Researcher: The target is a bacterial pentapeptide repeat-containing protein: MNILSRQGEALYSHNTENLRYALEQAIISGFDLSGASITQADLRNANLDGAILGNAFFSEVDFSGANMSECALDNAVFINCKFYDTCFAESSLRNAEFNNCNYGDTDFAYTCLDGIKVKTDRLSYFNFNSAESLSKASFVWRGKNIPMSTSPAIYQNAQDSMMVFDSHILCNGKIFKCKKVFS

The starting design is a 67-residue minibinder: LLEELLRAYAEYEAEFEKLREFKHEYRRRGGPPEDLPEYLEEMQRYFDRYARAHRRYRRAEEAFLAQ

Backbone model:
């Protein structure tokens, strides 16, 4: 099993067919996995804490129940990933991108989320209230940027959806700019 | 509800610190690759305790905020 960069370079090699095991071995051995490209993978309940994964690319990866605490994930890209019960506590995700990801009881305690982009074309139930910082972050709805300096309030019923940001409201797919009130 | 929330948070914080310390001790020791299966099994026990505490904390937080 090779853990490859996006350019196809082997960042780590292990004699196993189990990607989770190879990845866990690389991390505990202290390998620099910056730029790793991992696609269509089952990493449920993986122990990935302390990983060096700057600029990593993840597509269609299930991280549900994974320990990703104290990771270096600056500039990482997550596309169609799952984060149910995933622990990111004390990780750095500066300028990371989350594109059409799923969340549930995801622990962001003490994470750096500065400059993140959360892109989606559907309602997403993220909660960043426990993060260490969320400066200069944005929510991107179908190519349109909404500044996100605090975690938005999210409301949904059978017919309607609404996300309330600091200066914008996204309601049923339409963006409304509102007067910003600081208190 | 506040007493339960504070207790649940304290338990979550304690279990998270135990998990973190366990991992740091192993790396400080320079654990060899042959120890990996045993390390991962014990790490999973620490993570399971943390995860239960985190879920209890989140449920208590939801209950407190809903009142």
């Amino acid at each position: 099993m090779n853990i490859l960069s996006r350019q196809g370079e082997a960042l780590y090699s292990h004699n196993t067919e189990n990607l989770r095991y190879a990845l866990e071995q690389a991390i505990i051995s202290g390998f620099d996995l910056s730029g790793a490209s991992i696609t269509q993978a089952d990493l449920r309940n993986a122990n990935l804490d302390g990983a060096i994964l700057g600029n990593a690319f993840f597509s269609e990866v299930d991280f549900s129940g994974a320990n990703m605490s104290e990771c270096a994930l600056d500039n990482a890209v997550f596309i169609n990933c799952k984060f149910y019960d995933t622990c990111f506590a004390e990780s750095s995700l500066r300028n990371a991108e989350f594109n059409n990801c799923n969340y549930g009881d995801t622990d962001f305690a003490y994470t750096c989320l500065d400059g993140i982009k959360v892109k989606t074309d559907r309602l997403s139930y993220f909660n960043f209230n426990s993060a260490e910082s969320l400066s200069k972050a944005s929510f991107v709805w179908r190519g349109k940027n909404i500044p996100m300096s605090t975690s938005p309030a999210i409301y949904q019923n059978a017919q309607d959806s609404m996300m309330v940001f600091d200066s914008h409201i996204l309601c049923n797919g339409k963006i409304f700019k509102c007067k910003k009130v600081f208190s | 509800l506040l007493e339960e929330l504070l207790r649940a948070y304290a338990e979550y914080e304690a279990e998270f610190e135990k998990l973190r310390e366990f991992k740091h001790e192993y790396r400080r020791r320079g654990g060899p690759p042959e120890d990996l299966p045993e390390y991962l099994e014990e790490m999973q026990r620490y993570f399971d305790r943390y995860a239960r505490a985190h879920r209890r904390y989140r449920r208590a937080e939801e209950a407190f905020l809903a009142q």

Where do they meet?

Modeller: The binder's two helices lie mostly against target loops, which carry acidic D49, E70, D85, E90, D105 and D107, polar N47, N67 and S69, and less polar C87, A89 and Y110. A target helix adds I28. All structures and binding effects here are computed predictions, not measurements.

Researcher: F16, in the binder's first helix, rests against target A89 and E90. Is F16H tolerated without loss of affinity?

Modeller: No, predicted affinity is lost. The mutant has no reliable placement, so its contacts are unknown. The smaller, more polar histidine may cover A89 less well.

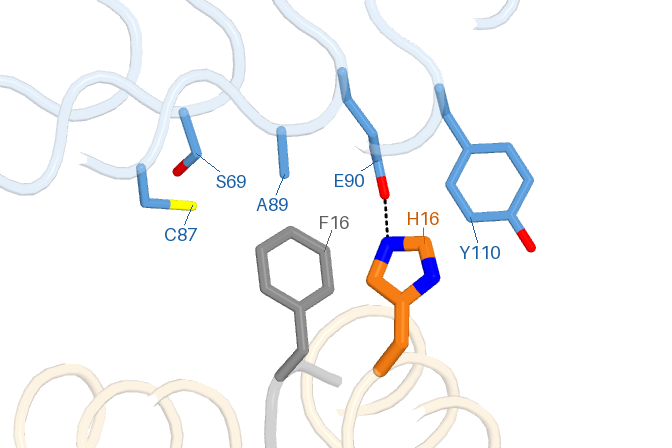
F16H, with the old side chain gray, the new one orange, and target S69, C87, A89, E90 and Y110 blue. Each close-up shows one of several predicted models, with close polar atoms joined by dashes; the description keeps to bonds found in a majority of the models.

Researcher: F47, in the binder's second helix, lies against target G65, A66, N67 and C87. Would F47W together with F16Y make a stronger or a weaker candidate?

Modeller: Weaker, the prediction suggests, again without a trustworthy binding position. Both rings gain bulk and may fit poorly, but neither replacement can be blamed individually.

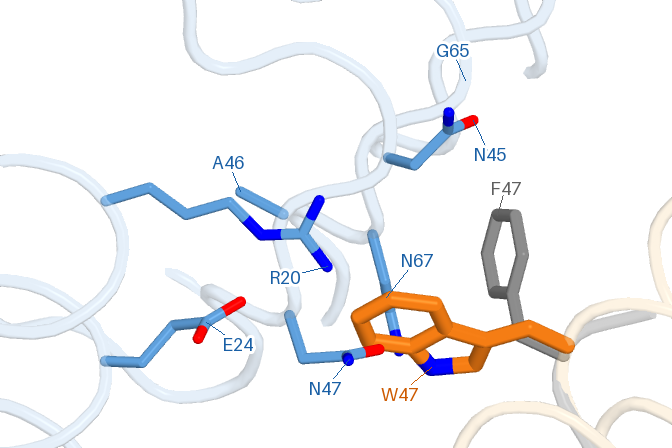
F47W laid onto the earlier design's pose, near target residues including N47, G65 and N67.

Researcher: Binder E62, late in the second helix, sits near the similarly charged target D105. So if I introduce E62R, does binding go down?

Modeller: No, predicted binding goes up. R62 forms a salt bridge with D105, probably turning repulsion into attraction. Binder R59 loses its bridge to D105, while binder R55 and R58 settle against target D85 and D105, respectively. This mutant becomes the parent sequence, on which further replacements are made.

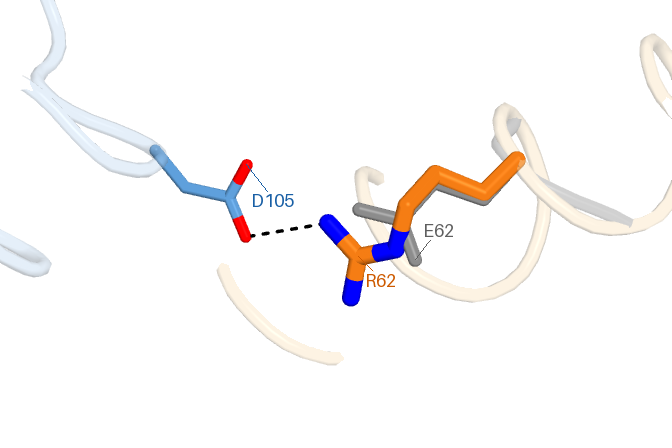
E62R beside target D105, with the old binder laid onto the new pose.

Researcher: M43, in the binder's second helix, only grazes target N47, D49 and N67. Can it become arginine without losing affinity?

Modeller: Yes, and predicted affinity even improves greatly. R43 lies against D49 and forms a salt bridge with it, so a long, positive side chain seems to suit this polar patch. Some contacts elsewhere go, including binder F16 with target A89, but M43R joins the parent sequence.

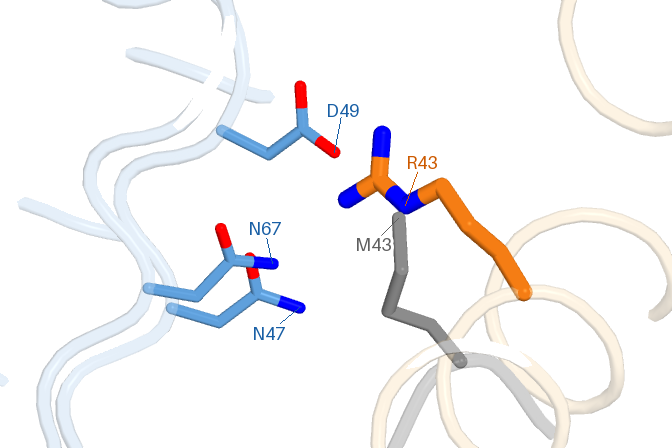
M43R with target N47, D49 and N67.

Researcher: Binder L19 in the first helix and E38 in the second make no lasting target contact. Is a mutant with L19F and E38R a stronger or a weaker candidate?

Modeller: Stronger, by prediction. F19 brushes target D49, N67 and S69, R38 has no stable partner, and binder F16, R20 and K23 gain packing against target A89, E90 and D49, respectively. The ring may brace its neighbours, or the charge reversal may suit the acidic surface. The effects cannot be separated, and both replacements are kept.

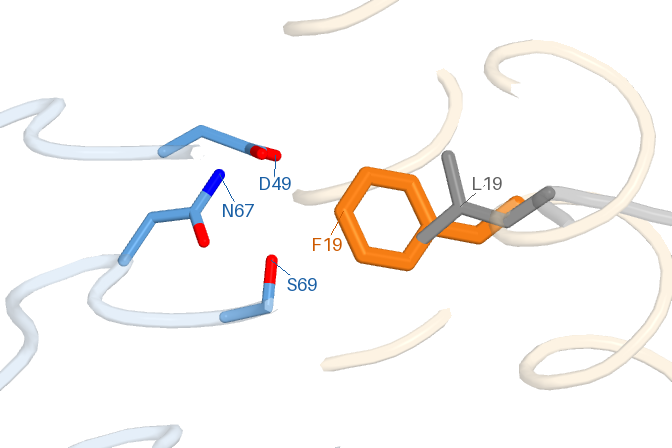
L19F with target D49, N67 and S69.

Researcher: Binder Y12, in the first helix, hydrogen-bonds to target D107, and binder L36, in the second, skims target I28. If I introduce Y12K and L36M, does binding fall?

Modeller: Yes, it drops in the prediction. M36 fits against I28, but K12 finds no consistent partner, and binder H54 loses its packing with target D105. Losing the tyrosine's hydrogen bond may matter, though this pair cannot establish that.

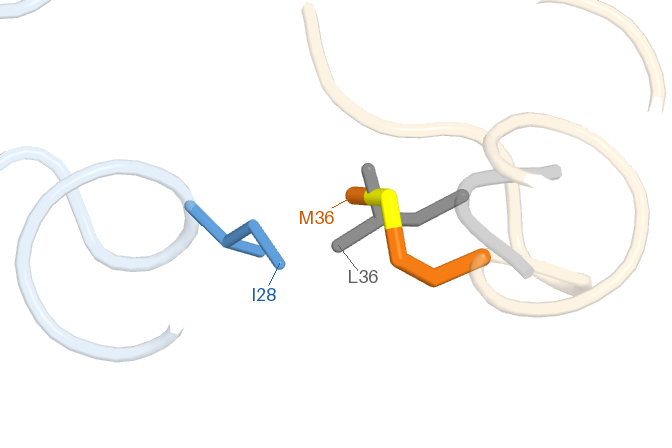
L36M beside target I28.

Researcher: Staying with that light contact to target I28, is L36W alone tolerated?

Modeller: No, modelled affinity is lost. Tryptophan makes fuller contact with I28, so the contacts do not explain the decline. The parent sequence keeps leucine.

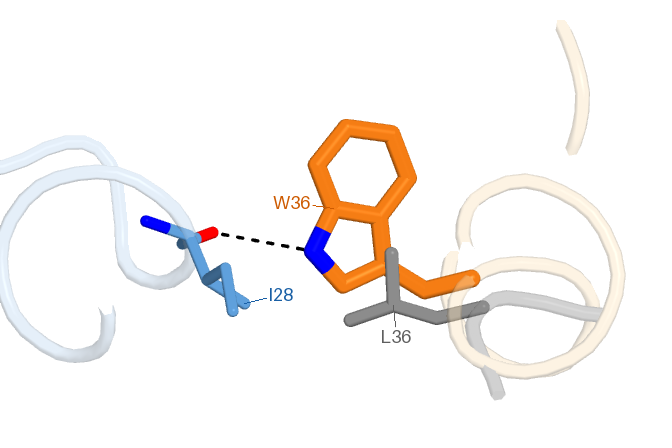
L36W beside target I28.

Researcher: R20, in the binder's first helix, lies against target E90 and forms a salt bridge with it. Would R20H be stronger or weaker?

Modeller: Neither; it is predicted to be about equivalent. H20 keeps the packing and hydrogen-bonds to E90, which may compensate for the bridge. R20 stays.

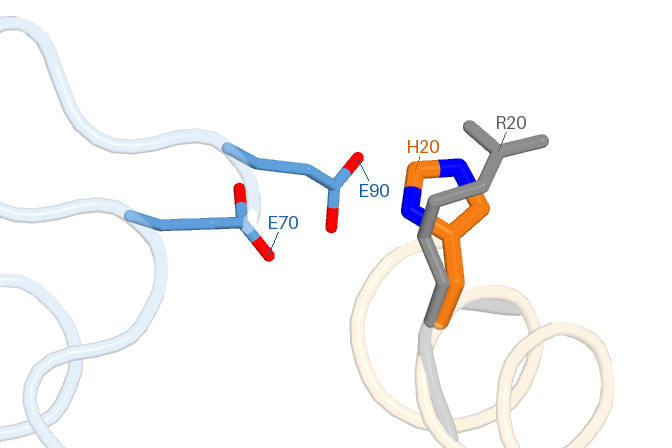
R20H with target E70 and E90.

Researcher: Binder E42, in the second helix, has no regular contact with the target. Does E42R lower binding?

Modeller: Yes, computed binding drops. R42 has no regular contact either, leaving the cause unclear. Extra positive charge is apparently not enough, even against an acidic site.

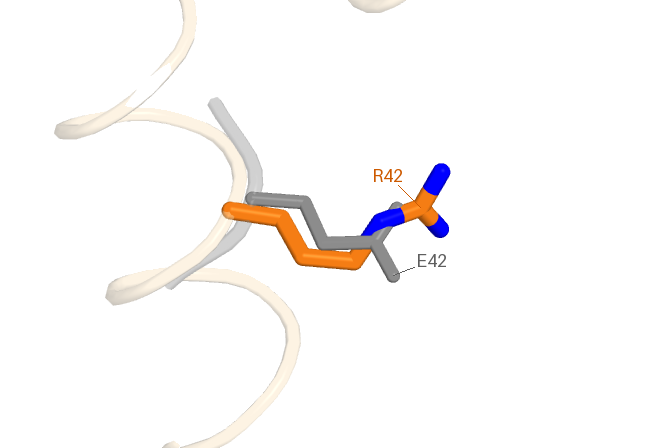
E42R, with no target residue close enough to be drawn.

Researcher: In the parent sequence, R43 now hydrogen-bonds to target N47 and rests against D49. Is R43K tolerated?

Modeller: No, the predicted loss is large. K43 forms a salt bridge with D49, but the N47 bond is gone, and binder K23 loses its packing and bridge to D49. Lysine keeps the charge, yet probably cannot span both target residues as arginine's broad guanidinium group does.

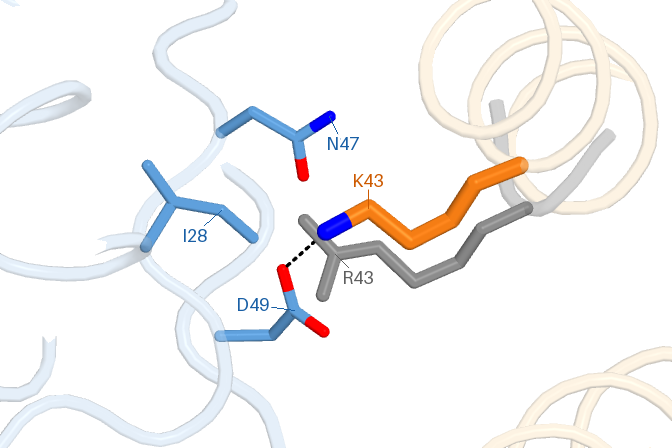
R43K with target I28, N47 and D49.

Researcher: Binder R62 has its salt bridge to target D105. Would R62L make a stronger or a weaker candidate?

Modeller: Much weaker, according to the prediction. L62 makes no sustained contact, although binder R55 trades packing for a salt bridge with target D85. This suggests that position 62 benefits from attraction to D105, beyond simply being rid of a negative charge.

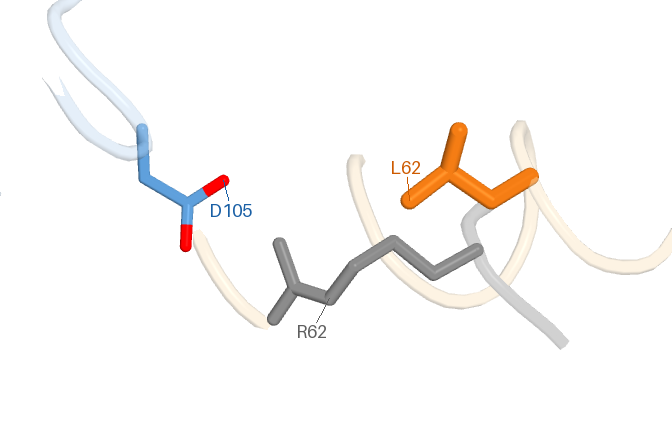
R62L beside target D105.

Researcher: K23, in the binder's first helix, lies against target D49, forms salt bridges with D49 and E70, and hydrogen-bonds to S69. If I introduce K23R, does binding go down?

Modeller: Yes, it is predicted to drop sharply. R23 keeps target S69 and E70 but bridges to E90 in place of D49, and binder R43 loses its bond to target N47. Lysine's compact tip seems to fit between D49 and E70, where the larger arginine rearranges the network.

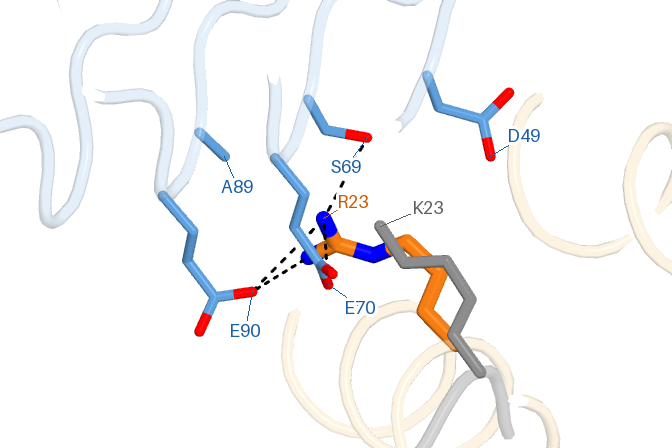
K23R with target D49, S69, E70, A89 and E90.

Researcher: Binder F19 is in light contact with target D49, N67 and S69. Does affinity survive F19Y?

Modeller: No, predicted affinity falls, even though Y19 hydrogen-bonds to each of them. Binder F16 loses its packing with target A89. The new bonds may not repay that loss and the cost of stripping water from the hydroxyl.

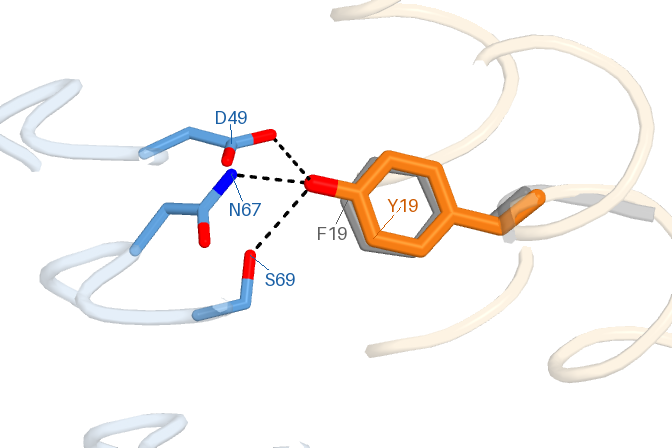
F19Y with target D49, N67 and S69.

Researcher: Q44, in the binder's second helix, hydrogen-bonds to target N47. Is the Q44T mutant stronger or weaker?

Modeller: Far weaker, as modelled. T44 only just reaches N47, binder R43 exchanges its hydrogen bond there for packing, and binder K23 lets go of target D49. Threonine is probably too short to sustain this network, and added packing elsewhere does not compensate.

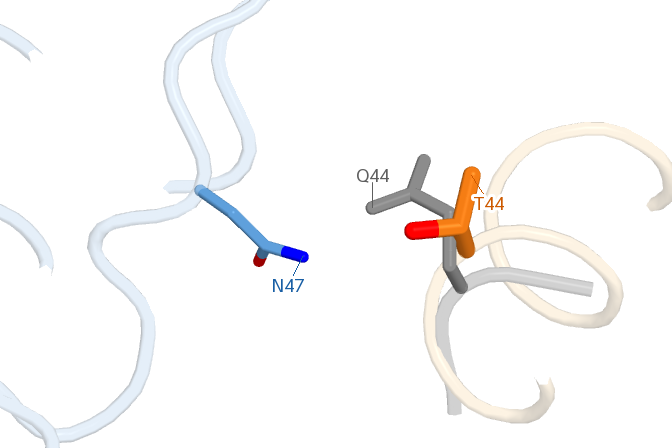
Q44T beside target N47.

Researcher: Binder Y50, in the second helix, covers target C87 and hydrogen-bonds to D107. Does binding go down with Y50K?

Modeller: No, it holds about steady in the prediction. K50 forms a salt bridge with D107 but gives up C87, and binder R58 loses its bridge to target D105. Gains and losses may cancel, and the parent sequence retains Y50.

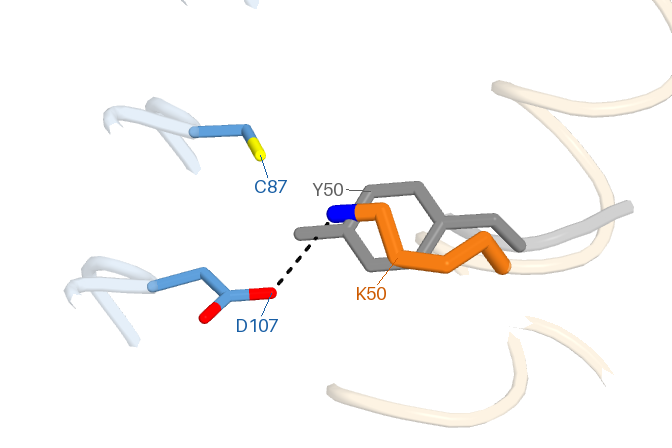
Y50K with target C87 and D107.

Researcher: Returning to binder R43 and its contacts with target N47 and D49, is R43L tolerated?

Modeller: No, a great deal of predicted affinity is lost. L43 merely brushes N47. Like the original methionine, it lacks the charge and hydrogen-bond donors that this patch appears to favor.

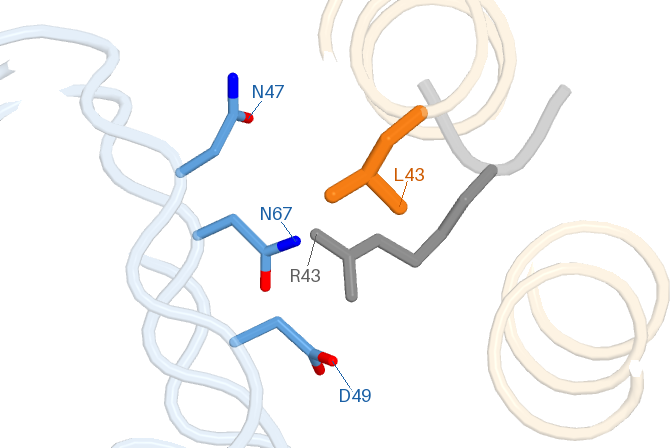
R43L with target N47, D49 and N67.

Researcher: Binder R20 still has its packing and salt bridge with target E90. Would R20Q be a stronger or a weaker candidate?

Modeller: It is expected to be much weaker. Q20 makes only glancing contact with target E70 and E90, binder K23 loses packing with target D49, and binder R43 loses its bond to target N47. Since histidine is tolerated, close polar contact with E90 may matter more than a full positive charge.

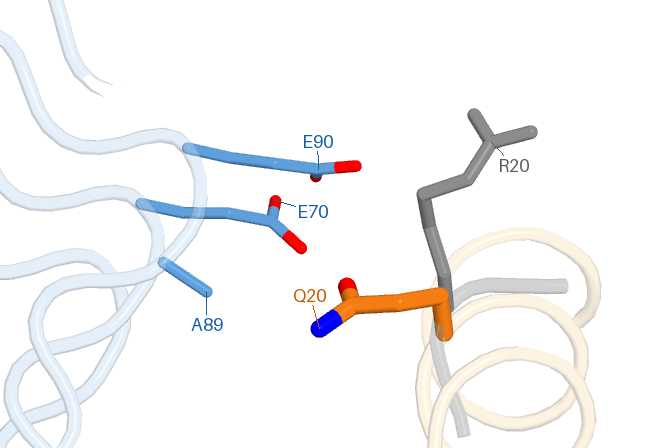
R20Q with target E70, A89 and E90.

Researcher: Which design comes out best overall?

Modeller: The one carrying L19F, E38R, M43R and E62R, which has a confidently modelled interface and is predicted to bind far better than the start: LLEELLRAYAEYEAEFEKFREFKHEYRRRGGPPEDLPRYLEERQRYFDRYARAHRRYRRAERAFLAQ

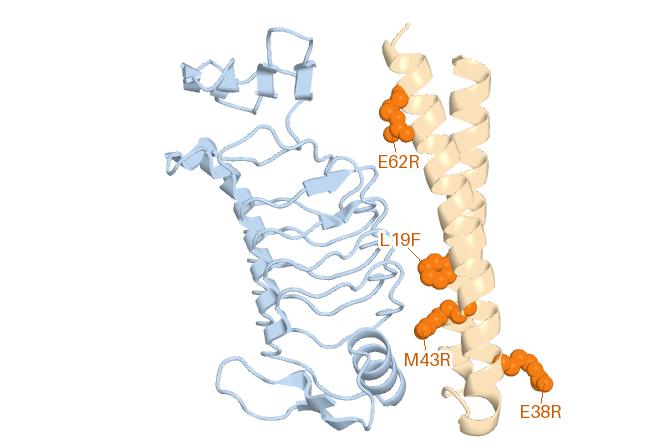
The final complex, with the target pale blue, the binder pale orange, and side chains that differ from the start as orange spheres.

Researcher: What does this target want from a binder?

Modeller: The predictions favor positive side chains placed to meet particular acidic residues, with shape counting alongside charge. That means lysine at binder position 23 for target D49, S69 and E70, arginine at 43 for target N47 and D49, and arginine at 62 for target D105. They also favor glutamine at 44 to reach target N47, and arginine or histidine at 20 against target E90.

Around that network, binder F16 and F47 cover the surface near target A89 and C87, while binder Y12 and Y50 hydrogen-bond to target D107, with lysine an acceptable alternative at 50. Binder F19 and R38 are supported as a pair.

The predictions argue against exchanging lysine and arginine at 23 or 43, putting leucine at 43 or 62, shortening 44 to threonine, or using glutamine at 20 or histidine at 16. They also disfavor arginine at 42, tryptophan at 36 and tyrosine at 19: added charge or contact alone does not ensure better predicted binding.